Researcher: The target is cobalt-precorrin-6y C5-methyltransferase from Enterobacteriaceae, possibly just one domain of it. Its sequence is MIPGISAVQYLCARAGIDMNDMWLTSSHGRAVSFDALAAHRKVAMVTDGRCGPREIAAQLMARGKGHRWMVIGENLAMENERIHWLPVSAVEDEYEMNAVVILDER

The starting 71-residue minibinder is MSKEEIRRRVLALLEKTKDPENRELIRRFLEIVDKAESVEDIRRIGQKYLANVPVYNTAPVRRNLYEILYP

Backbone model:
Amino acid sequence: MIPGISAVQYLCARAGIDMNDMWLTSSHGRAVSFDALAAHRKVAMVTDGRCGPREIAAQLMARGKGHRWMVIGENLAMENERIHWLPVSAVEDEYEMNAVVILDER
Amino acid sequence: MSKEEIRRRVLALLEKTKDPENRELIRRFLEIVDKAESVEDIRRIGQKYLANVPVYNTAPVRRNLYEILYP
């Protein structure tokens, strides 16, 4: 597995996402500020078991941001790597070790 | 969007795609469209297929297919 910021850089390269104006954050620690997360147009983070893509999607939905893309990189740089590209409103699954990019463009 | 419209857009993408690897990706996606019973099944099964496809040299085609699934 690629550590932290390297995982986000790797995901962006694999998905064709430029990192200009990207707000980098983490779901580690006490609580992710979902208000701040919803306020930025382009956000990336490594997630953990307490706050994964499904929880982030739910919080964004609650703030009217279901239209955004969530790009989910599972098991990045491993043999079972998966990269999902979904509207926030369509994110329903649990994911293995992952990083995400949230894009305001549709 | 109907299953028929999705199929039409996938065929259009295949027609303009020249790279053999990307053409095969699109053909496999078309099989999913043809076998699925509903648009929601196309989205669910198609998204999972695309998530598992190796990424280099396929990224633009994969993105176009995601955009067909989620217009």

Where is the site?

Modeller: It centres on the target strand from R82 to P87, flanked by W69, the helix carrying R14, and terminal R106. All structures and outcomes here are computed, not measured.

Researcher: In the first round, E40D shortens a glutamate in binder helix 3 with no stable target contact. Is that positive, negative or null for affinity?

Modeller: Null, the prediction says. Aspartate keeps the charge and likewise stays clear of the target.

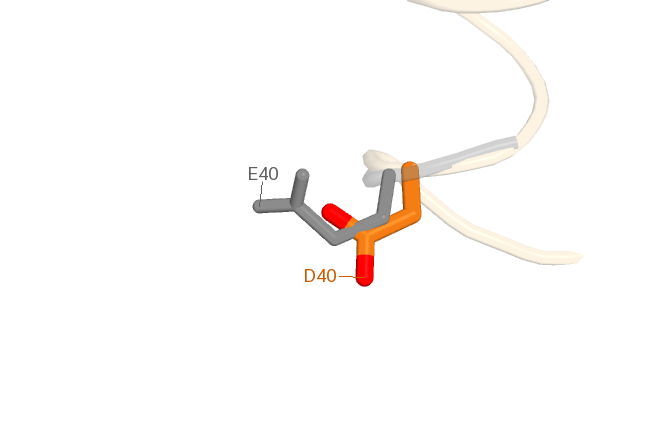
E40D, with no target residue close enough to draw; close-ups show old side chains gray, new ones orange and target residues blue. In every panel, a dashed line is a polar contact in that particular model; the text counts only contacts that most of the models share.

Researcher: Binder Y70 rests against target W69, L86 and P87, and its backbone hydrogen-bonds to R106. Does Y70I bind more tightly or more loosely?

Modeller: More loosely in the prediction, with no reliable placement. Branched isoleucine probably cannot cover that surface as a flat ring does.

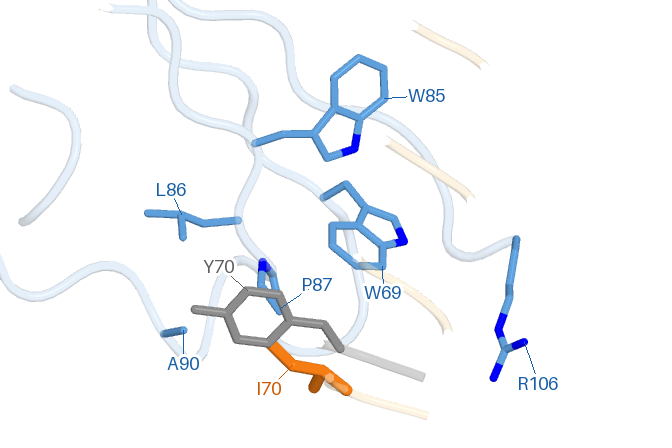
Y70I beside target W69, L86, P87 and R106.

Researcher: In binder helix 4, Y56 touches target R14 and R63 lies on target W85. Could Y56D with R63K cost some grip?

Modeller: No, the predicted grip stays about as before. D56 forms a salt bridge with R14, and K63 still lies on W85, plausibly because it remains long and positive. The parent sequence stays.

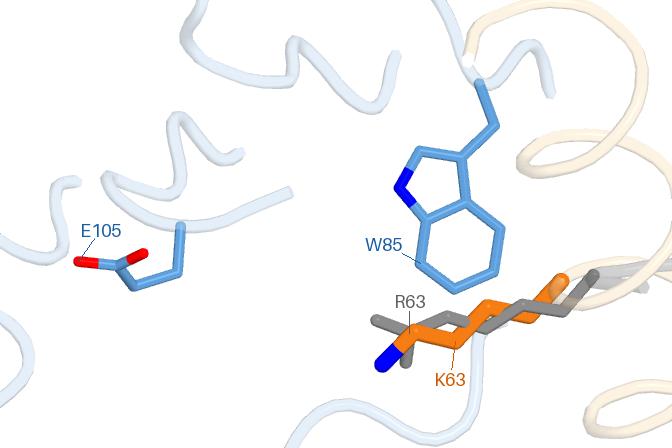
R63K beside target W85 and E105.

Researcher: Does R63M, replacing that arginine on target W85, make the binder less effective?

Modeller: Yes, less effective as modelled, and its position becomes uncertain. Methionine is long but neutral, so charge may matter, whether for the tryptophan ring or nearby target E105.

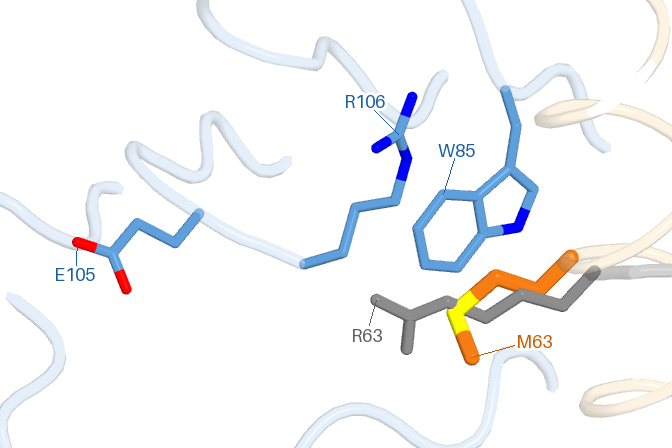
R63M beside target W85, E105 and R106.

Researcher: Binder R62 hydrogen-bonds to the backbone of target I83. Is binding preserved, improved or reduced after R62M?

Modeller: Preserved, by prediction. Methionine makes no lasting contact, so that bond seems dispensable. The substitution is not kept.

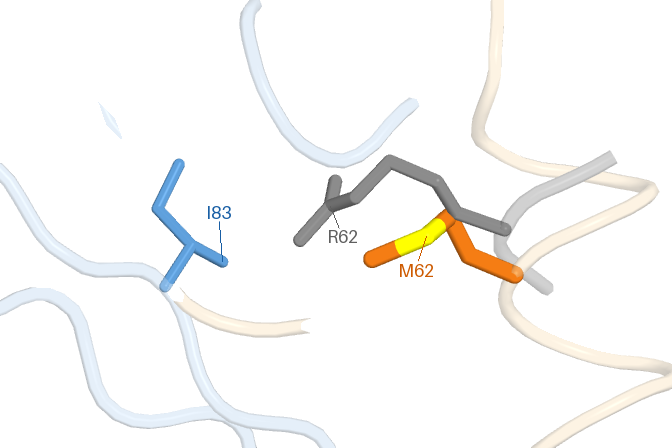
R62M beside target I83.

Researcher: Binder A51, in helix 3, touches target H84 and shares a backbone hydrogen bond with I83, while binder Y56 touches target R14. How do A51V and Y56S rate together?

Modeller: Negative for predicted affinity, with no dependable arrangement. Crowding at 51 or lost packing at 56 could be responsible; this round cannot separate them.

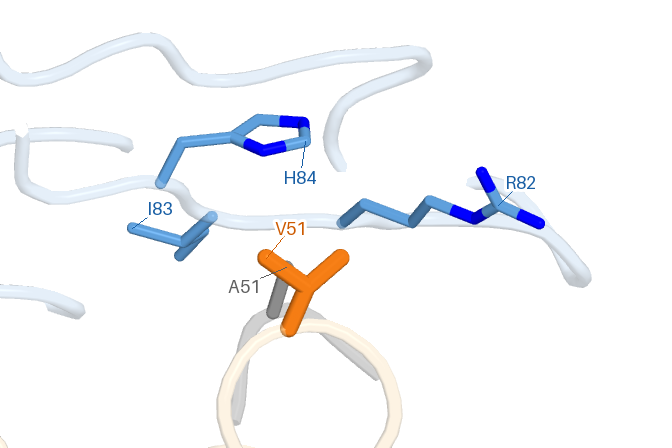
A51V beside target R82, I83 and H84.

Researcher: R63L again replaces the arginine on target W85. Tighter or looser?

Modeller: Looser, as computed, and the docking is uncertain. Both neutral replacements fare worse while lysine is tolerated, which points to positive charge.

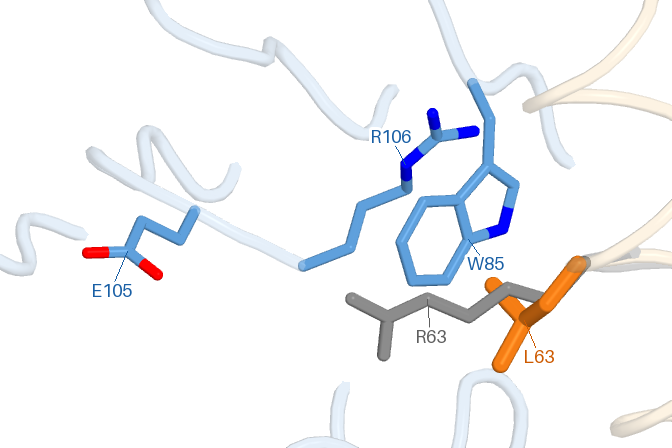
R63L beside target W85, E105 and R106.

Researcher: Could A51V alone, at the alanine against target I83 and H84, cost some grip?

Modeller: Yes, the predicted grip loosens, and no trustworthy complex emerges. Valine suffices to do harm, probably by holding apart backbones that must meet.

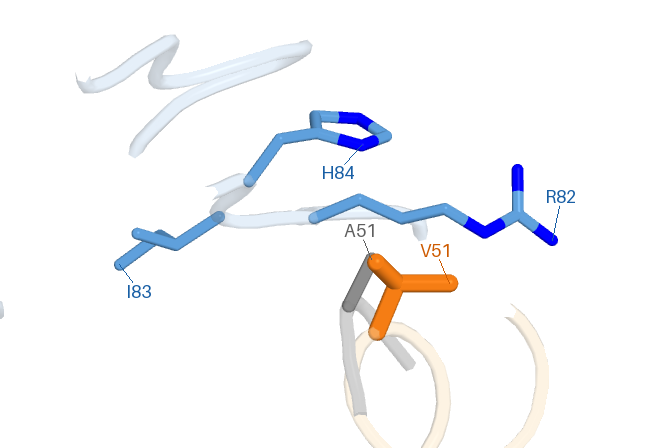
A51V alone beside target R82, I83 and H84.

Researcher: Does A51L, at that same contact with target I83 and H84, make the binder less effective?

Modeller: Yes, less effective in the model, again without a settled position. Leucine branches farther from the backbone than valine, so bulk itself seems the problem.

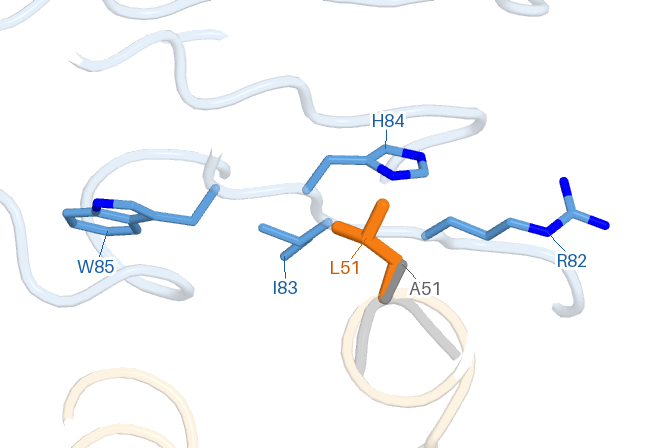
A51L, laid onto the parent's pose, beside target R82 through W85.

Researcher: V55, in the binder loop before helix 4, leans on target R14. Is binding preserved, improved or reduced with V55I?

Modeller: Predicted binding is preserved. Isoleucine only grazes R14, while binder A59 gains contact with target A15, perhaps an even trade. The parent sequence stands.

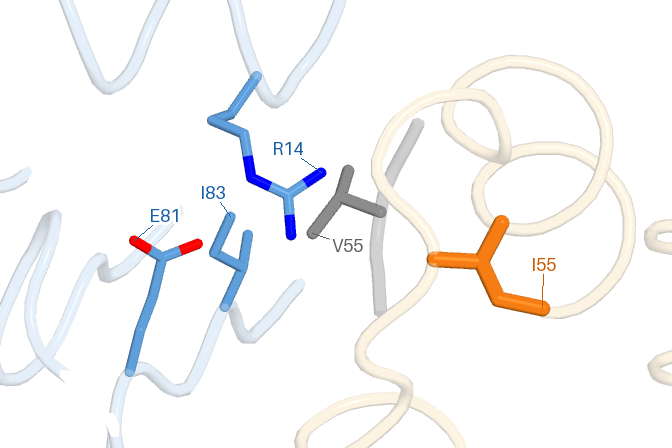
V55I beside target R14, E81 and I83.

Researcher: Binder V55 touches target R14, and Y66, in helix 4, lies on target W85 and hydrogen-bonds to the I83 backbone. Rate V55E with Y66E.

Modeller: Negative, most likely, as the prediction finds no convincing placement. Trading a ring for a charge against W85 could be costly, but either substitution may be responsible.

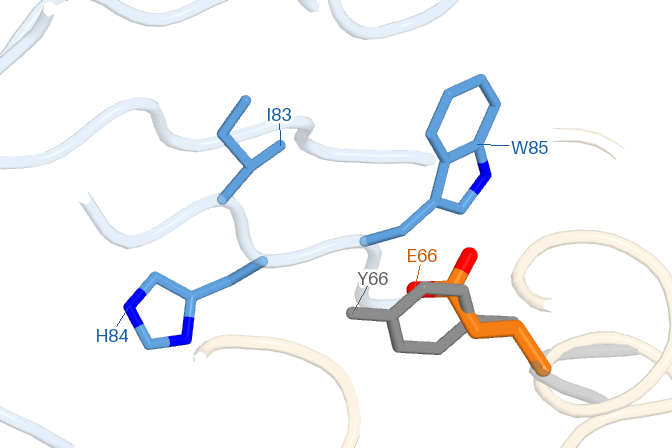
Y66E, laid onto the parent's pose, beside target I83, H84 and W85.

Researcher: Q47, in binder helix 3, hydrogen-bonds to target H84 and touches L86. Does Q47L bind more tightly or more loosely?

Modeller: More loosely, the model suggests, with the pose in doubt. Leucine might suit L86, but its side chain cannot hydrogen-bond to histidine.

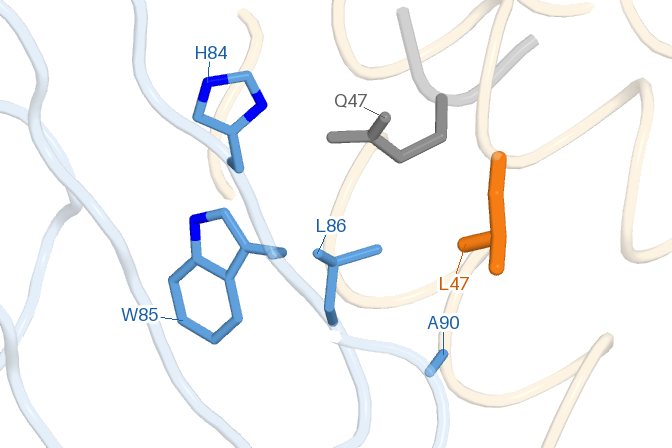
Q47L beside target H84, W85, L86 and A90.

Researcher: Could Y70R, replacing the ring on target W69, L86 and P87, cost some grip?

Modeller: Yes, the computed grip loosens and the placement is unreliable. A flexible cation probably suits that largely nonpolar patch poorly, especially near target R106.

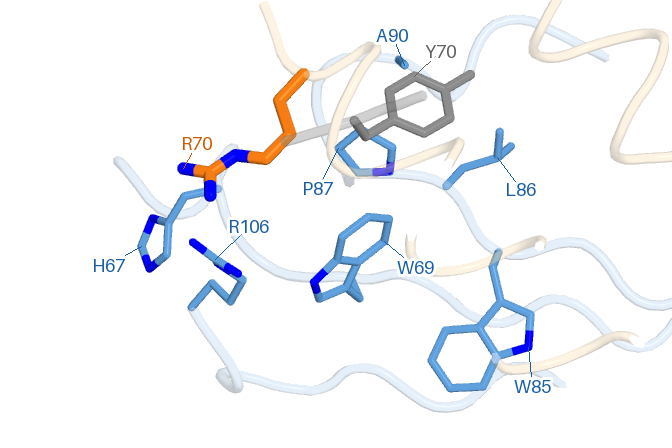
Y70R beside target W69, L86, P87 and R106.

Researcher: L50, in binder helix 3, brushes target I83, and Y70 covers that same patch. Do L50R and Y70H make the binder less effective?

Modeller: Yes, less effective by prediction, with no clear docking. Histidine may be too small and polar a ring, though the new charge at 50 could equally be at fault.

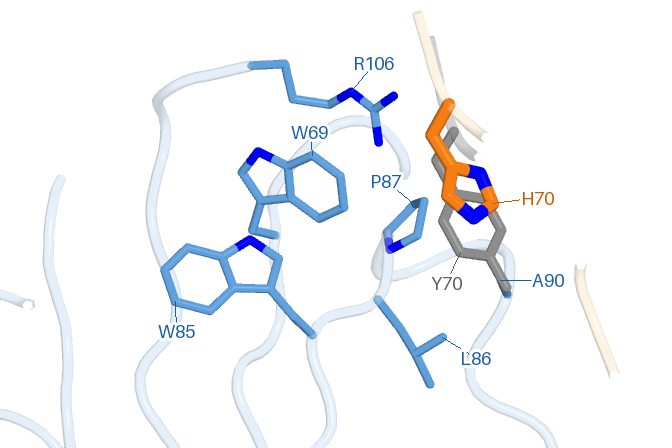
Y70H, laid onto the parent's pose, beside target W69, L86, P87 and R106.

Researcher: Binder V55 leans on target R14, while E67, in helix 4, has no stable contact. Is binding preserved, improved or reduced by V55A with E67R?

Modeller: Improved in the prediction, and both enter the parent sequence. A55 just brushes R14, and R67 lightly reaches target W69, E105 and R106. A less crowded loop or a positive charge near E105 could help; this round cannot apportion credit.

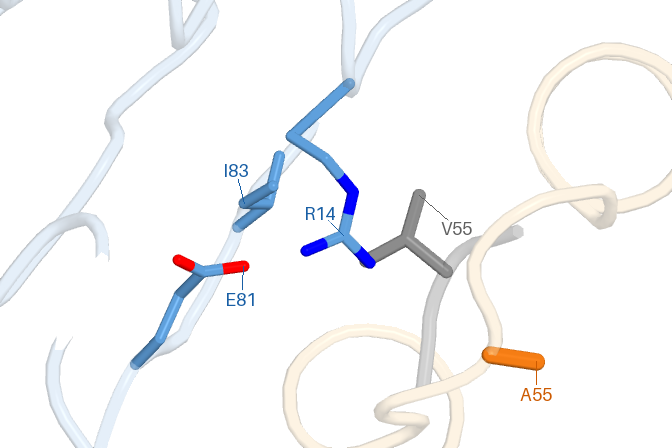
V55A beside target R14, E81 and I83.

Researcher: V53, in the binder loop, has no regular target contact. Rate V53S.

Modeller: Positive for predicted affinity, so it is carried forward. Serine only skims target E81, but binder P54 now packs against target I83, and binder Y66 against target H84. Binder N52 leaves target R82, and binder R62 loses its bond to target I83. The smaller, polar residue may let the loop reseat.

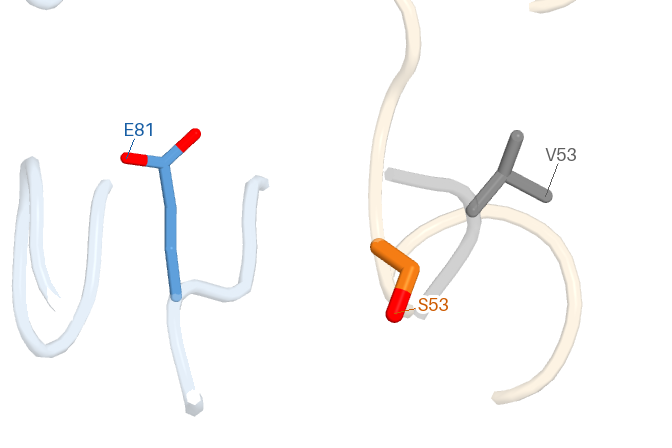
V53S beside target E81.

Researcher: A55V restores valine where binder alanine brushes target R14. Tighter or looser than the parent sequence?

Modeller: Looser, as modelled. Valine packs against R14 and binder N52 regains target R82. However, binder P54 loses both its backbone hydrogen bond to R14 and its contact with I83, and binder Y66 leaves target H84. The extra bulk apparently displaces better contacts.

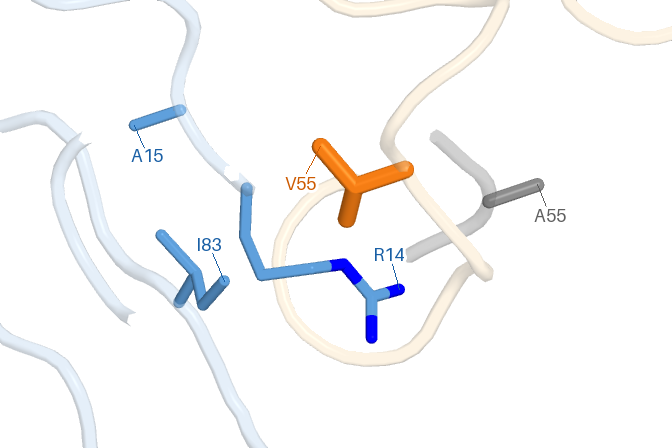
A55V beside target R14, A15 and I83.

Researcher: Could A55L, at the same light contact with target R14, cost some grip?

Modeller: Yes, the predicted grip loosens. Leucine hardly touches R14, and binder Y66 again leaves target H84. With serine at 53, this loop seems to prefer a small residue at 55.

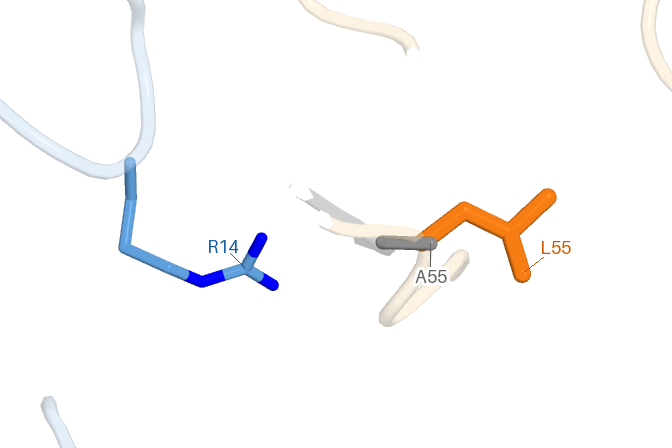
A55L beside target R14.

Researcher: In the current parent sequence, Q47 touches only target L86. Does Q47D make the binder less effective?

Modeller: No, it is predicted to be far more effective, and is kept. Aspartate hydrogen-bonds to target H84 and packs against it. Binder Y66 gains target L86, while binder P54's packing and Y66's hydrogen bond to target I83 disappear. A short carboxylate probably meets the histidine better than flexible glutamine does, consistent with the setback from leucine.

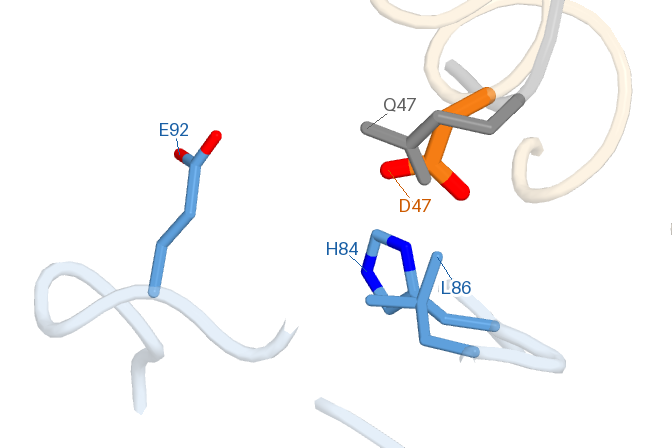
Q47D beside target H84, L86 and E92.

Researcher: Which design is best overall?

Modeller: The one carrying Q47D, V53S, V55A and E67R. It has a confidently modelled interface and far better predicted binding than the start. Its sequence is MSKEEIRRRVLALLEKTKDPENRELIRRFLEIVDKAESVEDIRRIGDKYLANSPAYNTAPVRRNLYRILYP

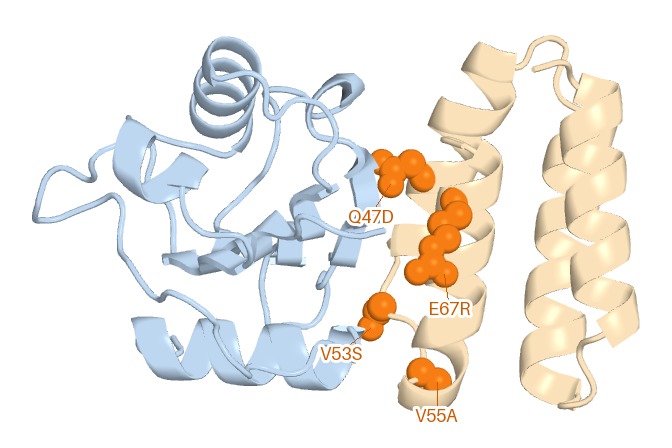
The final complex, with the target pale blue, the binder pale orange and side chains that differ from the start as orange spheres.

Researcher: What does this target want from a binder?

Modeller: The predictions favor a close approach to its strand. That means a short hydrogen-bonding acid at binder 47 for target H84, and alanine at binder 51, whose backbone bonds to target I83.

Along helix 4 and the tail, they favor a long positive side chain at 63 on target W85, and tyrosines at 66 and 70. Binder Y66 spans target W69 and H84 through L86, though it is never changed alone. Binder Y70 covers target L86, P87 and A90, with its backbone bonded to R106. Binder R67 rests on target W69, but its separate value is unknown.

In the loop, they favor small residues at 53 and 55, with the backbone of binder P54 bonded to target R14. Binder Y56 packs there too, although aspartate is tolerated alongside R63K. Positions 40 and 62 accept the substitutions tried.

They disfavor bulk at 51, or at 55 once 53 is serine, along with leucine at 47, neutral hydrophobic residues at 63, and giving up the tyrosine at 70.